The target is Phage tail component domain protein.

Target sequence: MHINGKKVGFNKGFNIKPTVKTYRKANKMLIEVLKMSASANRLNAVEVDDPHYTEFVIKSVEDEDKLMEDGIKFLVDLFKLNEKQVEHLEESIPDSNVLANYLSYVIRRIKGQSDEEITLEDKKASVTQKESDPKK

Starting binder sequence: GREERRVRANYLRERLRQQIDQLEEKRAKAGGSSRDIFSKVIRLAKLFLDMNSSPDPDQETVDNLEEIVAITEGVLS

Backbone model:
């Protein structure tokens, strides 16, 4: 299957053949993306003067760092990147949110969703959020 | 055994579906950045259910479901 690479700096994209090992790694990556999202949610829910605030910051940084390390390794292994491509990948990803969003896209493609299906789902989510915002 | 894994996985999948419903309720009441985070968690949880829907789950699948349910419960609490 062909996977778009433009959001991480690769215009041509990548061709992969998913295996059982690919699906198992994708499941582990999905858990790590969810961990980072959950840690960010917890941090947003506490006040800066909460006695546990520093603890939640440390946890969020740890989950973010682990996702960045493991997420890059996942893409390098999946796309079979050489050293120059790895350097370019690392230079093209500005933060953990960009990486997490791209990993989610790659995982949905591995599951068998098409680019059209992913775009449609993301468009539906945007419209629903707009309609449920009563500010006017 | 195989049957125990099936029963446990089905229980965990149903619990995760219930957690997704609860997340959707929280998102409906949330604003700003909290709303975006709930939307991401909901999408990821739904994707996980899709990827782990085998009627004959192995132990790794059950372990992954346990972990996802625990993480999602933390978001709800």
């Amino acid at each position: 299957m062909h996977i778009n690479g433009k959001k991480v700096g690769f215009n041509k994209g990548f061709n992969i053949k998913p295996t059982v090992k690919t699906y198992r790694k994708a499941n582990k990556m999905l858990i790590e993306v969810l961990k980072m999202s959950a840690s960010a949610n917890r941090l947003n829910a506490v006040e800066v003067d909460d006695p546990h605030y520093t603890e939640f910051v440390i946890k969020s940084v740890e989950d973010e760092d682990k996702l960045m390390e493991d997420g890059i390794k996942f893409l390098v292994d999946l796309f079979k990147l050489n050293e120059k491509q790895v350097e370019h990948l690392e230079e093209s990803i500005p933060d953990s949110n960009v990486l997490a969003n791209y990993l989610s896209y790659v995982i949905r493609r591995i599951k068998g969703q098409s680019d059209e299906e992913i775009t449609l789902e993301d468009k539906k989510a945007s419209v629903t959020q707009k309609e449920s915002d009563p500010k006017k | 055994g195989r049957e125990e894994r099936r029963v446990r996985a089905n229980y965990l999948r149903e619990r995760l579906r219930q957690q997704i419903d609860q997340l959707e309720e929280k998102r409906a009441k949330a604003g700003g950045s909290s709303r975006d985070i709930f939307s991401k968690v909901i999408r990821l949880a739904k994707l996980f259910l899709d990827m782990n829907s085998s009627p004959d789950p192995d132990q790794e699948t059950v372990d992954n479901l346990e972990e996802i349910v625990a993480i999602t419960e933390g978001v709800l609490s």

All structures and binding outcomes here are computed predictions, with no affinity measurements behind them.

Problem 1. The binder's Arg43 forms a salt bridge with target Asp122 but lies near the like-charged target Arg108, while its Leu47 rests against target Leu30 and Arg108. What follows from changing arginine 43 to histidine and leucine 47 to phenylalanine?

Solution. The mutant is a poorer predicted binder, so the starting design remains the incumbent, the best so far. His43 loses the salt bridge. Phe47 adds target Ile107 and Lys111, but binder Met51 and Asn52 lose their contacts with target Ala26 and Asn27, respectively. The new rings may unsettle this stretch of helix 2.

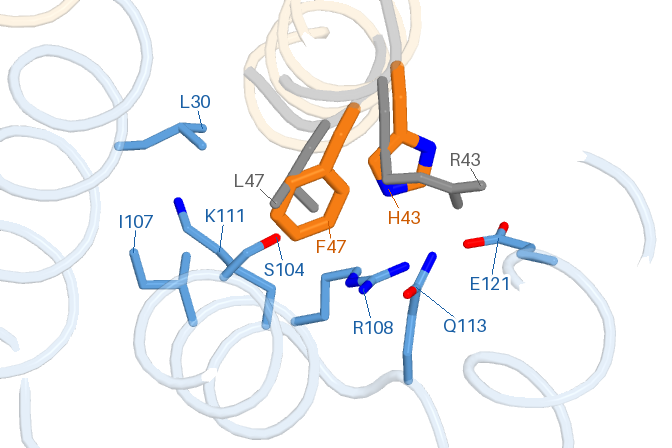
Leucine 47 to phenylalanine and arginine 43 to histidine near target Leu30, Ile107 and Arg108, with old side chains gray, new ones orange and target residues blue. Dashes in these pictures mark polar contacts in a single prediction; the description keeps to bonds found in a majority of the models.

Problem 2. On binder helix 3, Glu67 touches target Ile31 and pairs with target Lys35. How does glutamate 67 to asparagine fare alongside arginine 43 to tyrosine, which replaces the partner of target Asp122?

Solution. The pair is predicted to diminish binding and is dropped. Tyr43 lies against target Arg108 and hydrogen-bonds to it, while Asn67 only grazes target Ile31. A ring may fit poorly at 43, or losing both salt bridges at once may be costly.

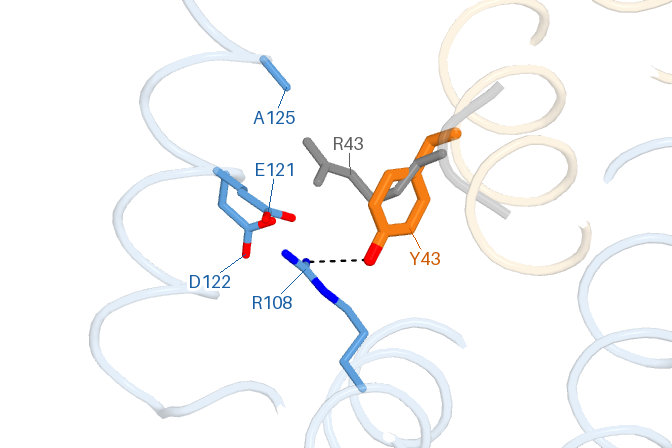
Arginine 43 to tyrosine, with target Arg108, Glu121 and Asp122.

Problem 3. Binder Val41 contacts target Leu34, and binder Asn64 hydrogen-bonds to target Lys28 while touching Ile31. What is the effect of valine 41 to isoleucine with asparagine 64 to aspartate?

Solution. These substitutions are predicted to boost binding, and both enter the incumbent. Ile41 reaches target Ser37 as well as Leu34, and Asp64 makes a salt bridge with target Lys28. Binder Asp58 also pairs with target Arg24. Fuller packing and more negative charge opposite a basic patch could each contribute.

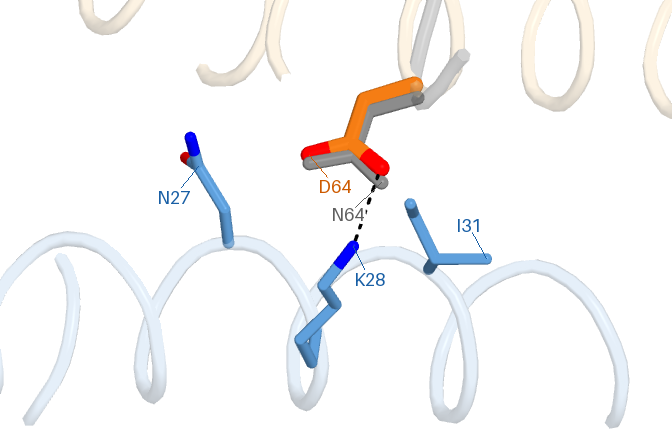
Asparagine 64 to aspartate, with target Asn27, Lys28 and Ile31.

Problem 4. Binder Glu60 forms salt bridges with target Arg24 and Lys28, as binder Glu67 does with target Lys35. What happens on changing glutamate 60 to tyrosine and glutamate 67 to tyrosine?

Solution. The mutant is predicted to destabilize the complex severely, and the incumbent stays. Tyr60 finds no lasting partner, and Tyr67 keeps only target Ile31. Binder Leu44, Leu47 and Asp58 lose contacts too, suggesting that the bulky rings disturb the fit well beyond the salt bridges they replace.

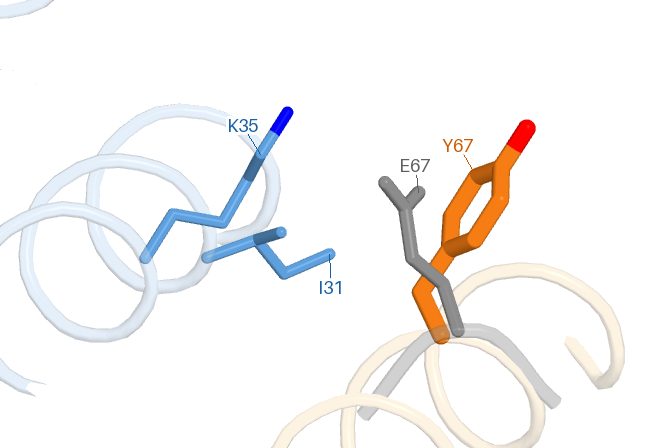
Glutamate 67 to tyrosine, with target Ile31 and Lys35.

Problem 5. Binder Ser39 brushes target Gln129, and binder Asp64 pairs with target Lys28 and touches Ile31. How do serine 39 to alanine and aspartate 64 to tyrosine compare with the incumbent?

Solution. They give a poorer predicted binder and are set aside. Ala39 has no steady contact. Tyr64 leans on target Asn27 and Ile31, but target Lys28 loses its salt bridges to both binder positions 60 and 64. The ring plausibly crowds a site better suited to a small polar group.

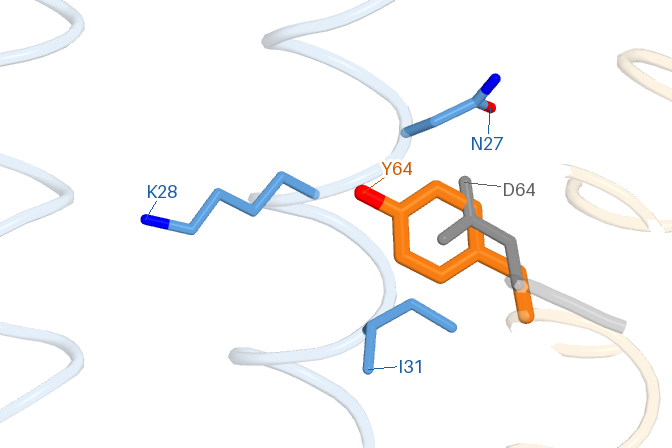
Aspartate 64 to tyrosine, with target Asn27, Lys28 and Ile31.

Problem 6. Binder Ile41 sits against target Leu34 and Ser37, while the binder's last residue, Ser77, skims target Arg42. What comes of isoleucine 41 to tryptophan and serine 77 to glutamate?

Solution. Predicted binding diminishes sharply, so neither is kept. Trp41 adds target Ala38, yet binder Ser34, Ile37 and Leu44 lose contacts with target Asn44, Asn41 and Val33, respectively. Glu77 has no steady partner. The large indole probably props the neighboring helices apart.

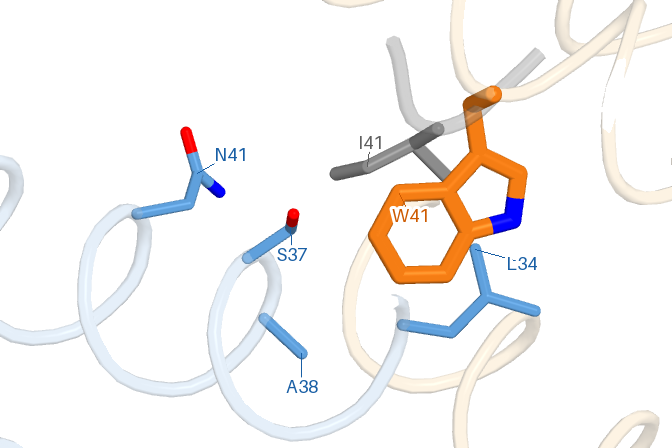
Isoleucine 41 to tryptophan, with target Leu34, Ser37 and Ala38.

Problem 7. Early in helix 2, binder Ser33 grazes target Asn44, and binder Ile37 lies across target Ala40, Asn41 and Asn44. What do serine 33 to lysine and isoleucine 37 to methionine do?

Solution. Together they are predicted to stabilize the complex, and this mutant becomes the incumbent. Both new residues keep the old partners, and binder Ile41 gains target Asn41 while some contacts elsewhere lapse. Flexible methionine may settle more comfortably, but the contacts do not explain the gain.

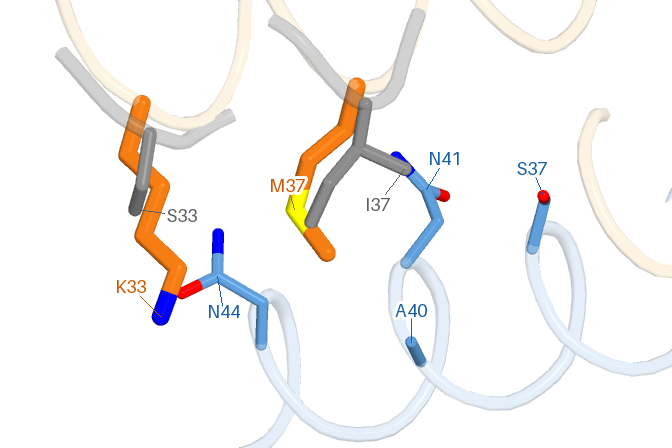
Isoleucine 37 to methionine and serine 33 to lysine, with target Ala40, Asn41 and Asn44.

Problem 8. Binder Asp36 hydrogen-bonds to target Gln129, and binder Val75 meets target Ala38. What is the result of aspartate 36 to leucine with valine 75 to leucine?

Solution. This is a much poorer predicted binder, and the incumbent stands. Leu36 touches target Gln129, but its side chain cannot hydrogen-bond. Leu75 extends to target Asn41, while binder Leu44 and Ile71 lose target Leu30 and Leu34, respectively. The missing bond, the added bulk or both may be responsible.

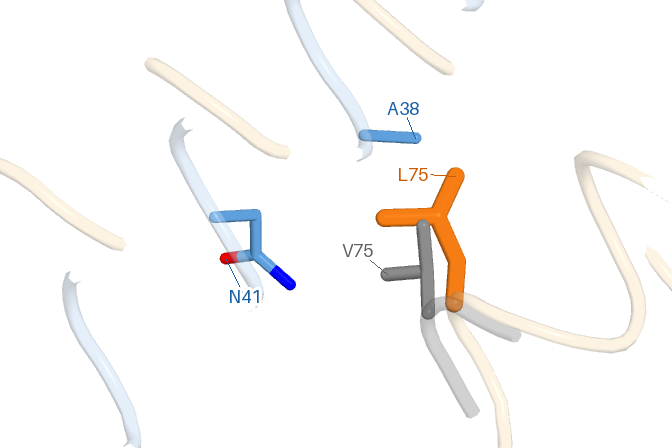
Valine 75 to leucine, with target Ala38 and Asn41.

Problem 9. Binder Asn52 hydrogen-bonds to target Asn27, and binder Gly74 just reaches target Arg42. How does a mutant with asparagine 52 to threonine and glycine 74 to glutamine fare?

Solution. It is predicted to diminish binding and is discarded. Neither new residue holds a target contact. Threonine is probably too short to preserve the hydrogen bond, although replacing the glycine may also matter.

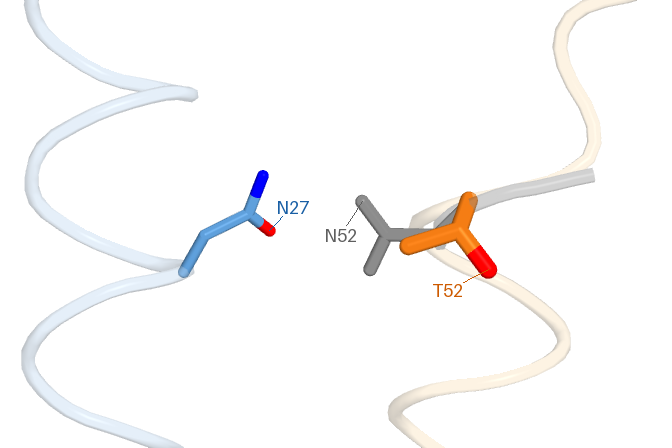
Asparagine 52 to threonine, with target Asn27.

Problem 10. Binder Ser34 lightly touches target Asn44, and binder Arg43 pairs with target Asp122 close to Arg108. What follows from serine 34 to threonine and arginine 43 to asparagine?

Solution. Predicted binding is about the same, so the incumbent is retained. Thr34 hydrogen-bonds to target Asn44, while Asn43 merely brushes target Arg108 and Ala125. The new bond and relief from charge repulsion may offset the lost salt bridge.

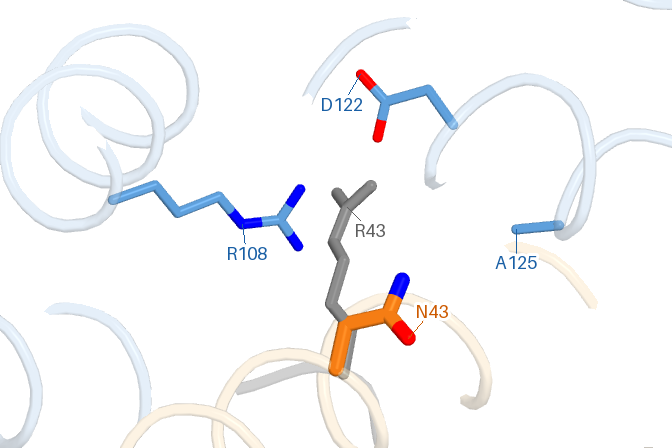
Arginine 43 to asparagine, with target Arg108, Asp122 and Ala125.

Problem 11. Binder Glu60 still pairs with target Arg24 and Lys28, and binder Glu67 with target Lys35. What about glutamate 60 to alanine and glutamate 67 to serine?

Solution. The modelled complex is about as stable as before, and neither substitution is adopted. Ala60 has no steady contact, and Ser67 scarcely reaches target Ile31. These salt bridges appear dispensable, which points to bulk as the likelier trouble with the earlier tyrosines.

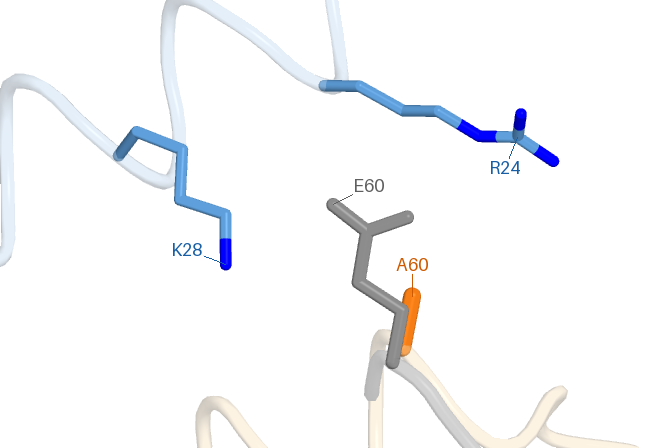
Glutamate 60 to alanine, with target Arg24 and Lys28.

Problem 12. Binder Leu44 nestles among target Leu30, Val33 and Leu34, and binder Phe48 covers target Leu30 and Ile31. What happens with leucine 44 to aspartate and phenylalanine 48 to leucine?

Solution. The mutant is a better predicted binder and takes over as incumbent. Asp44 keeps target Leu30 and hydrogen-bonds to target Ser104, which now also bonds with binder Arg43. Leu48 spans target Leu30, Ile31 and Leu34. A carboxylate beside hydrophobic residues is usually costly, but here it may be compensated by a polar partner while Leu48 covers the nonpolar patch. Neither substitution can be credited alone.

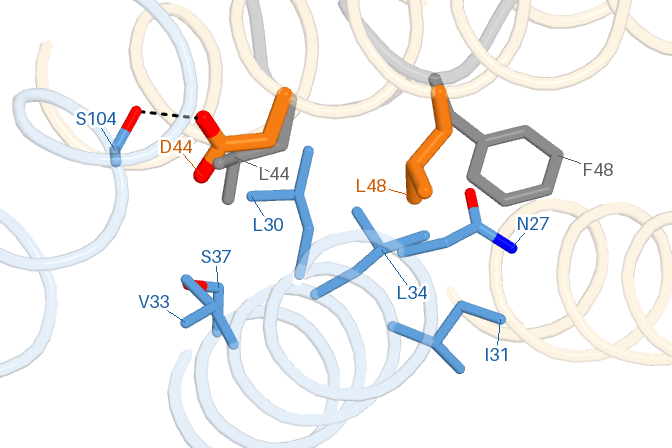
Leucine 44 to aspartate and phenylalanine 48 to leucine, with target Leu30, Ile31, Leu34 and Ser104.

Problem 13. Binder Ile41 now touches target Ser37 and Asn41, and binder Asp50 forms a salt bridge with target Lys111. What is the effect of isoleucine 41 to leucine and aspartate 50 to glutamine?

Solution. Predicted binding hardly moves, and the incumbent stays. Leu41 adds target Ala38, while Gln50 lets go of the target. An aliphatic side chain of equal size seems acceptable at 41, and the salt bridge may be worth little.

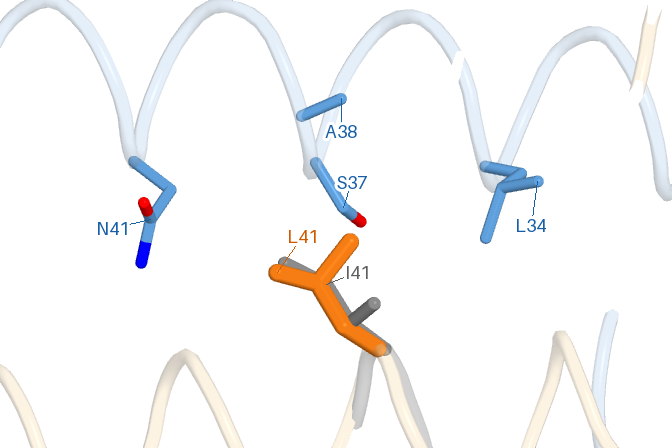
Isoleucine 41 to leucine, with target Ser37, Ala38 and Asn41.

Problem 14. Binder Met37 covers target Ala40, Asn41 and Asn44, while binder Arg43 bonds to target Ser104 and lies against Arg108. How do methionine 37 to isoleucine and arginine 43 to glutamine fare?

Solution. The result is a comparable predicted binder, which is not carried forward. Ile37 loses target Ala40, Gln43 hydrogen-bonds to target Asp122, and binder Lys40 picks up target Ala100 and Asn101. The gains and losses plausibly cancel.

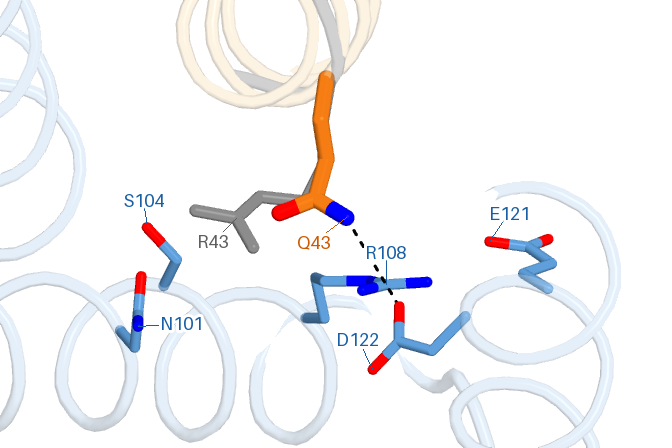
Arginine 43 to glutamine, with target Ser104, Arg108 and Asp122.

Problem 15. Binder Arg35 rests on target Gln129, and binder Arg43 contacts target Ser104 and Arg108. What comes of arginine 35 to valine and arginine 43 to leucine?

Solution. Computed stability is essentially unchanged, leaving the incumbent in place. Val35 makes no lasting contact, and Leu43 lies against target Arg108. Removing the repulsion between the arginines may make up for the lost hydrogen bond.

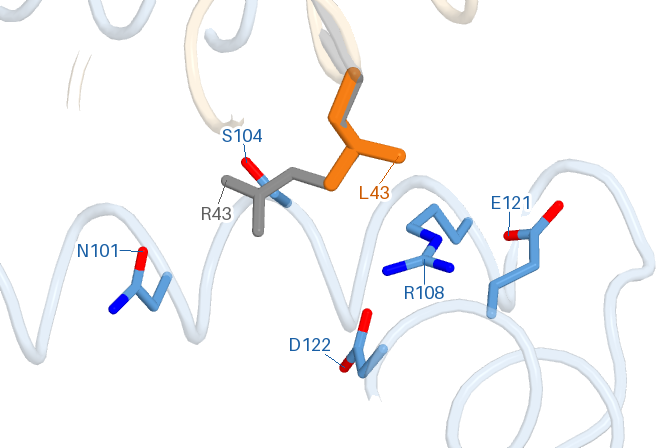
Arginine 43 to leucine, with target Asn101, Ser104 and Arg108.

Problem 16. Binder Asp64 pairs with target Lys28, bonds to Asn27 and touches Ile31. What does aspartate 64 to asparagine do together with arginine 35 to lysine, at the contact with target Gln129?

Solution. Predicted binding holds level, and the incumbent remains. Lys35 loses the contact, but Asn64 hydrogen-bonds to target Lys28 and keeps Ile31. Small size and polarity seem to matter more at 64 than charge.

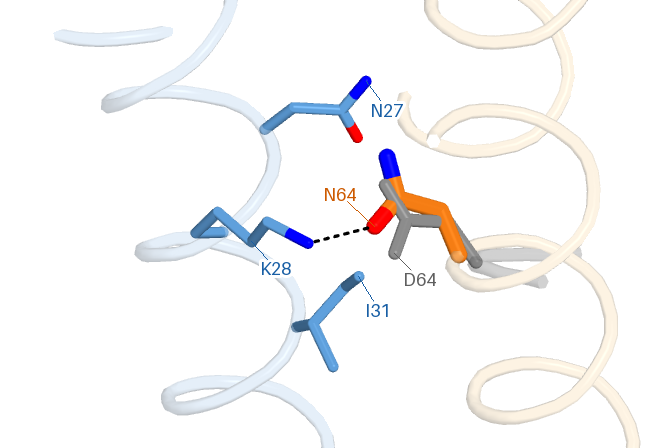
Aspartate 64 to asparagine, with target Asn27, Lys28 and Ile31.

Problem 17. Binder Ser39 skims target Ala125, and binder Asp50 pairs with target Lys111. What follows from serine 39 to lysine and aspartate 50 to asparagine?

Solution. The mutant roughly matches the incumbent in predicted binding and does not replace it. Lys39 only grazes target Ala125 and Ser126, as Asn50 does target Lys111. Both positions appear peripheral.

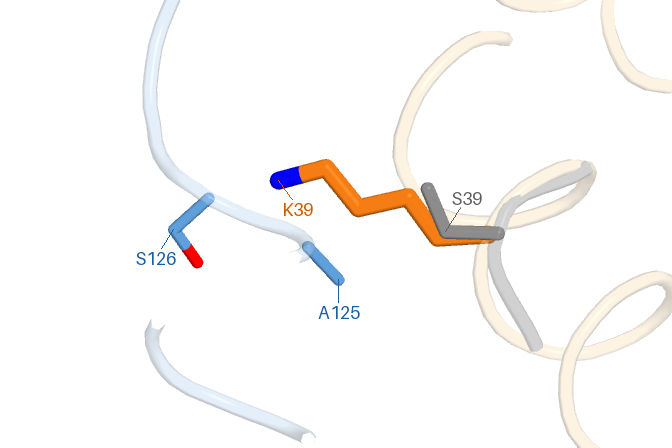
Serine 39 to lysine, with target Ala125 and Ser126.

Problem 18. Binder Phe38 brushes target Asn41, and binder Leu48 sits on target Leu30, Ile31 and Leu34. What is the result of phenylalanine 38 to threonine and leucine 48 to asparagine?

Solution. The pair is predicted to destabilize the complex and is rejected. Thr38 stays marginal, whereas Asn48 keeps only target Leu30. Poorer coverage of the hydrophobic patch is the likely cause, though an effect from position 38 cannot be excluded.

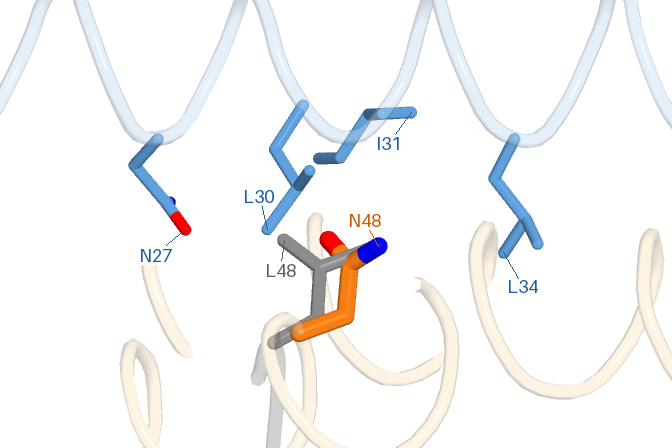
Leucine 48 to asparagine, with target Leu30, Ile31 and Leu34.

Problem 19. Binder Lys40 just reaches target Asn101, and binder Asp50 retains its salt bridge with target Lys111. How do lysine 40 to arginine and aspartate 50 to glutamine fare?

Solution. They leave predicted binding much as it is, and the incumbent stands. Arg40 hydrogen-bonds to target Ser37 and Asn97, while Gln50 disengages and the backbone of binder Gly74 loses its bond to target Arg42. The exchange of polar contacts seems to bring no net benefit.

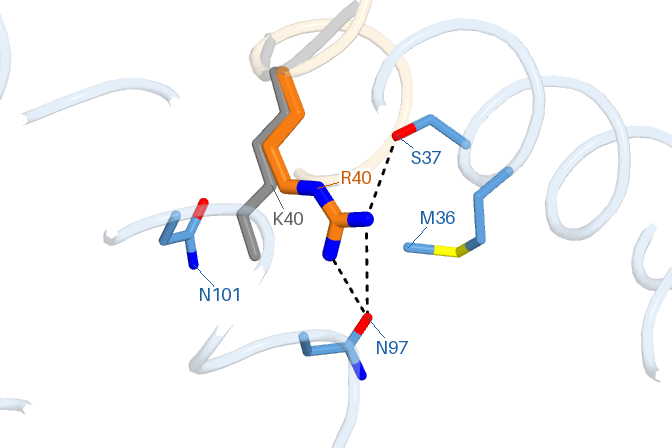
Lysine 40 to arginine, with target Ser37, Asn97 and Asn101.

The best design overall is the mutant from Problem 12, a far better predicted binder than the start, with a confidently modelled interface. It carries serine 33 to lysine, isoleucine 37 to methionine, valine 41 to isoleucine, leucine 44 to aspartate, phenylalanine 48 to leucine and asparagine 64 to aspartate.

Final binder sequence: GREERRVRANYLRERLRQQIDQLEEKRAKAGGKSRDMFSKIIRDAKLLLDMNSSPDPDQETVDDLEEIVAITEGVLS

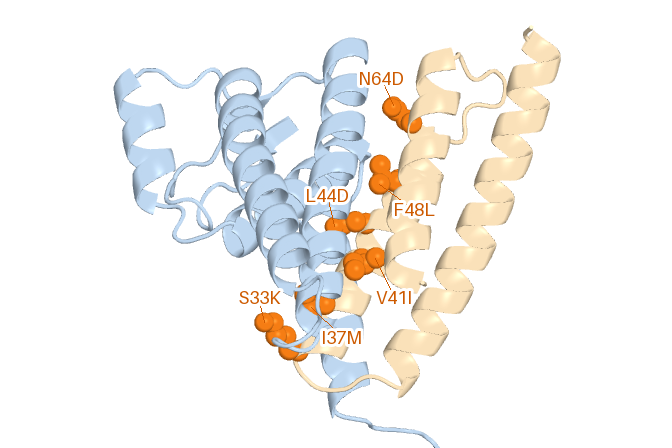
The whole final complex, with the target pale blue, the binder pale orange and side chains that differ from the start as orange spheres.

Since substitutions come in pairs, preferences at single positions are inferences. The predictions favor a binder whose helices 2 and 3 lay moderately sized nonpolar side chains along the target surface from Ala26 to Asn44. Binder Leu47, Leu48, Met51, Ile68 and Ile71 cover the patch around target Leu30, Ile31 and Leu34. Methionine or isoleucine at binder position 37, isoleucine or leucine at 41 and valine at 75 extend that strip.

Around it, the predictions favor short polar binder residues with partners: Asp44 with target Ser104 (when accompanied by binder Leu48), Asn52 with target Asn27, and aspartate or asparagine at 64 with target Lys28. Binder positions 35, 39 and 50 are tolerant, 43 accepts several nonaromatic residues, and 60 and 67 can be acidic or small.

The designs with poorer predicted binding suggest avoiding aromatic rings at binder positions 41, 43, 47, 60, 64 and 67, a polar residue at 48, leucines at 36 and 75 together, and threonine at 52 with glutamine at 74.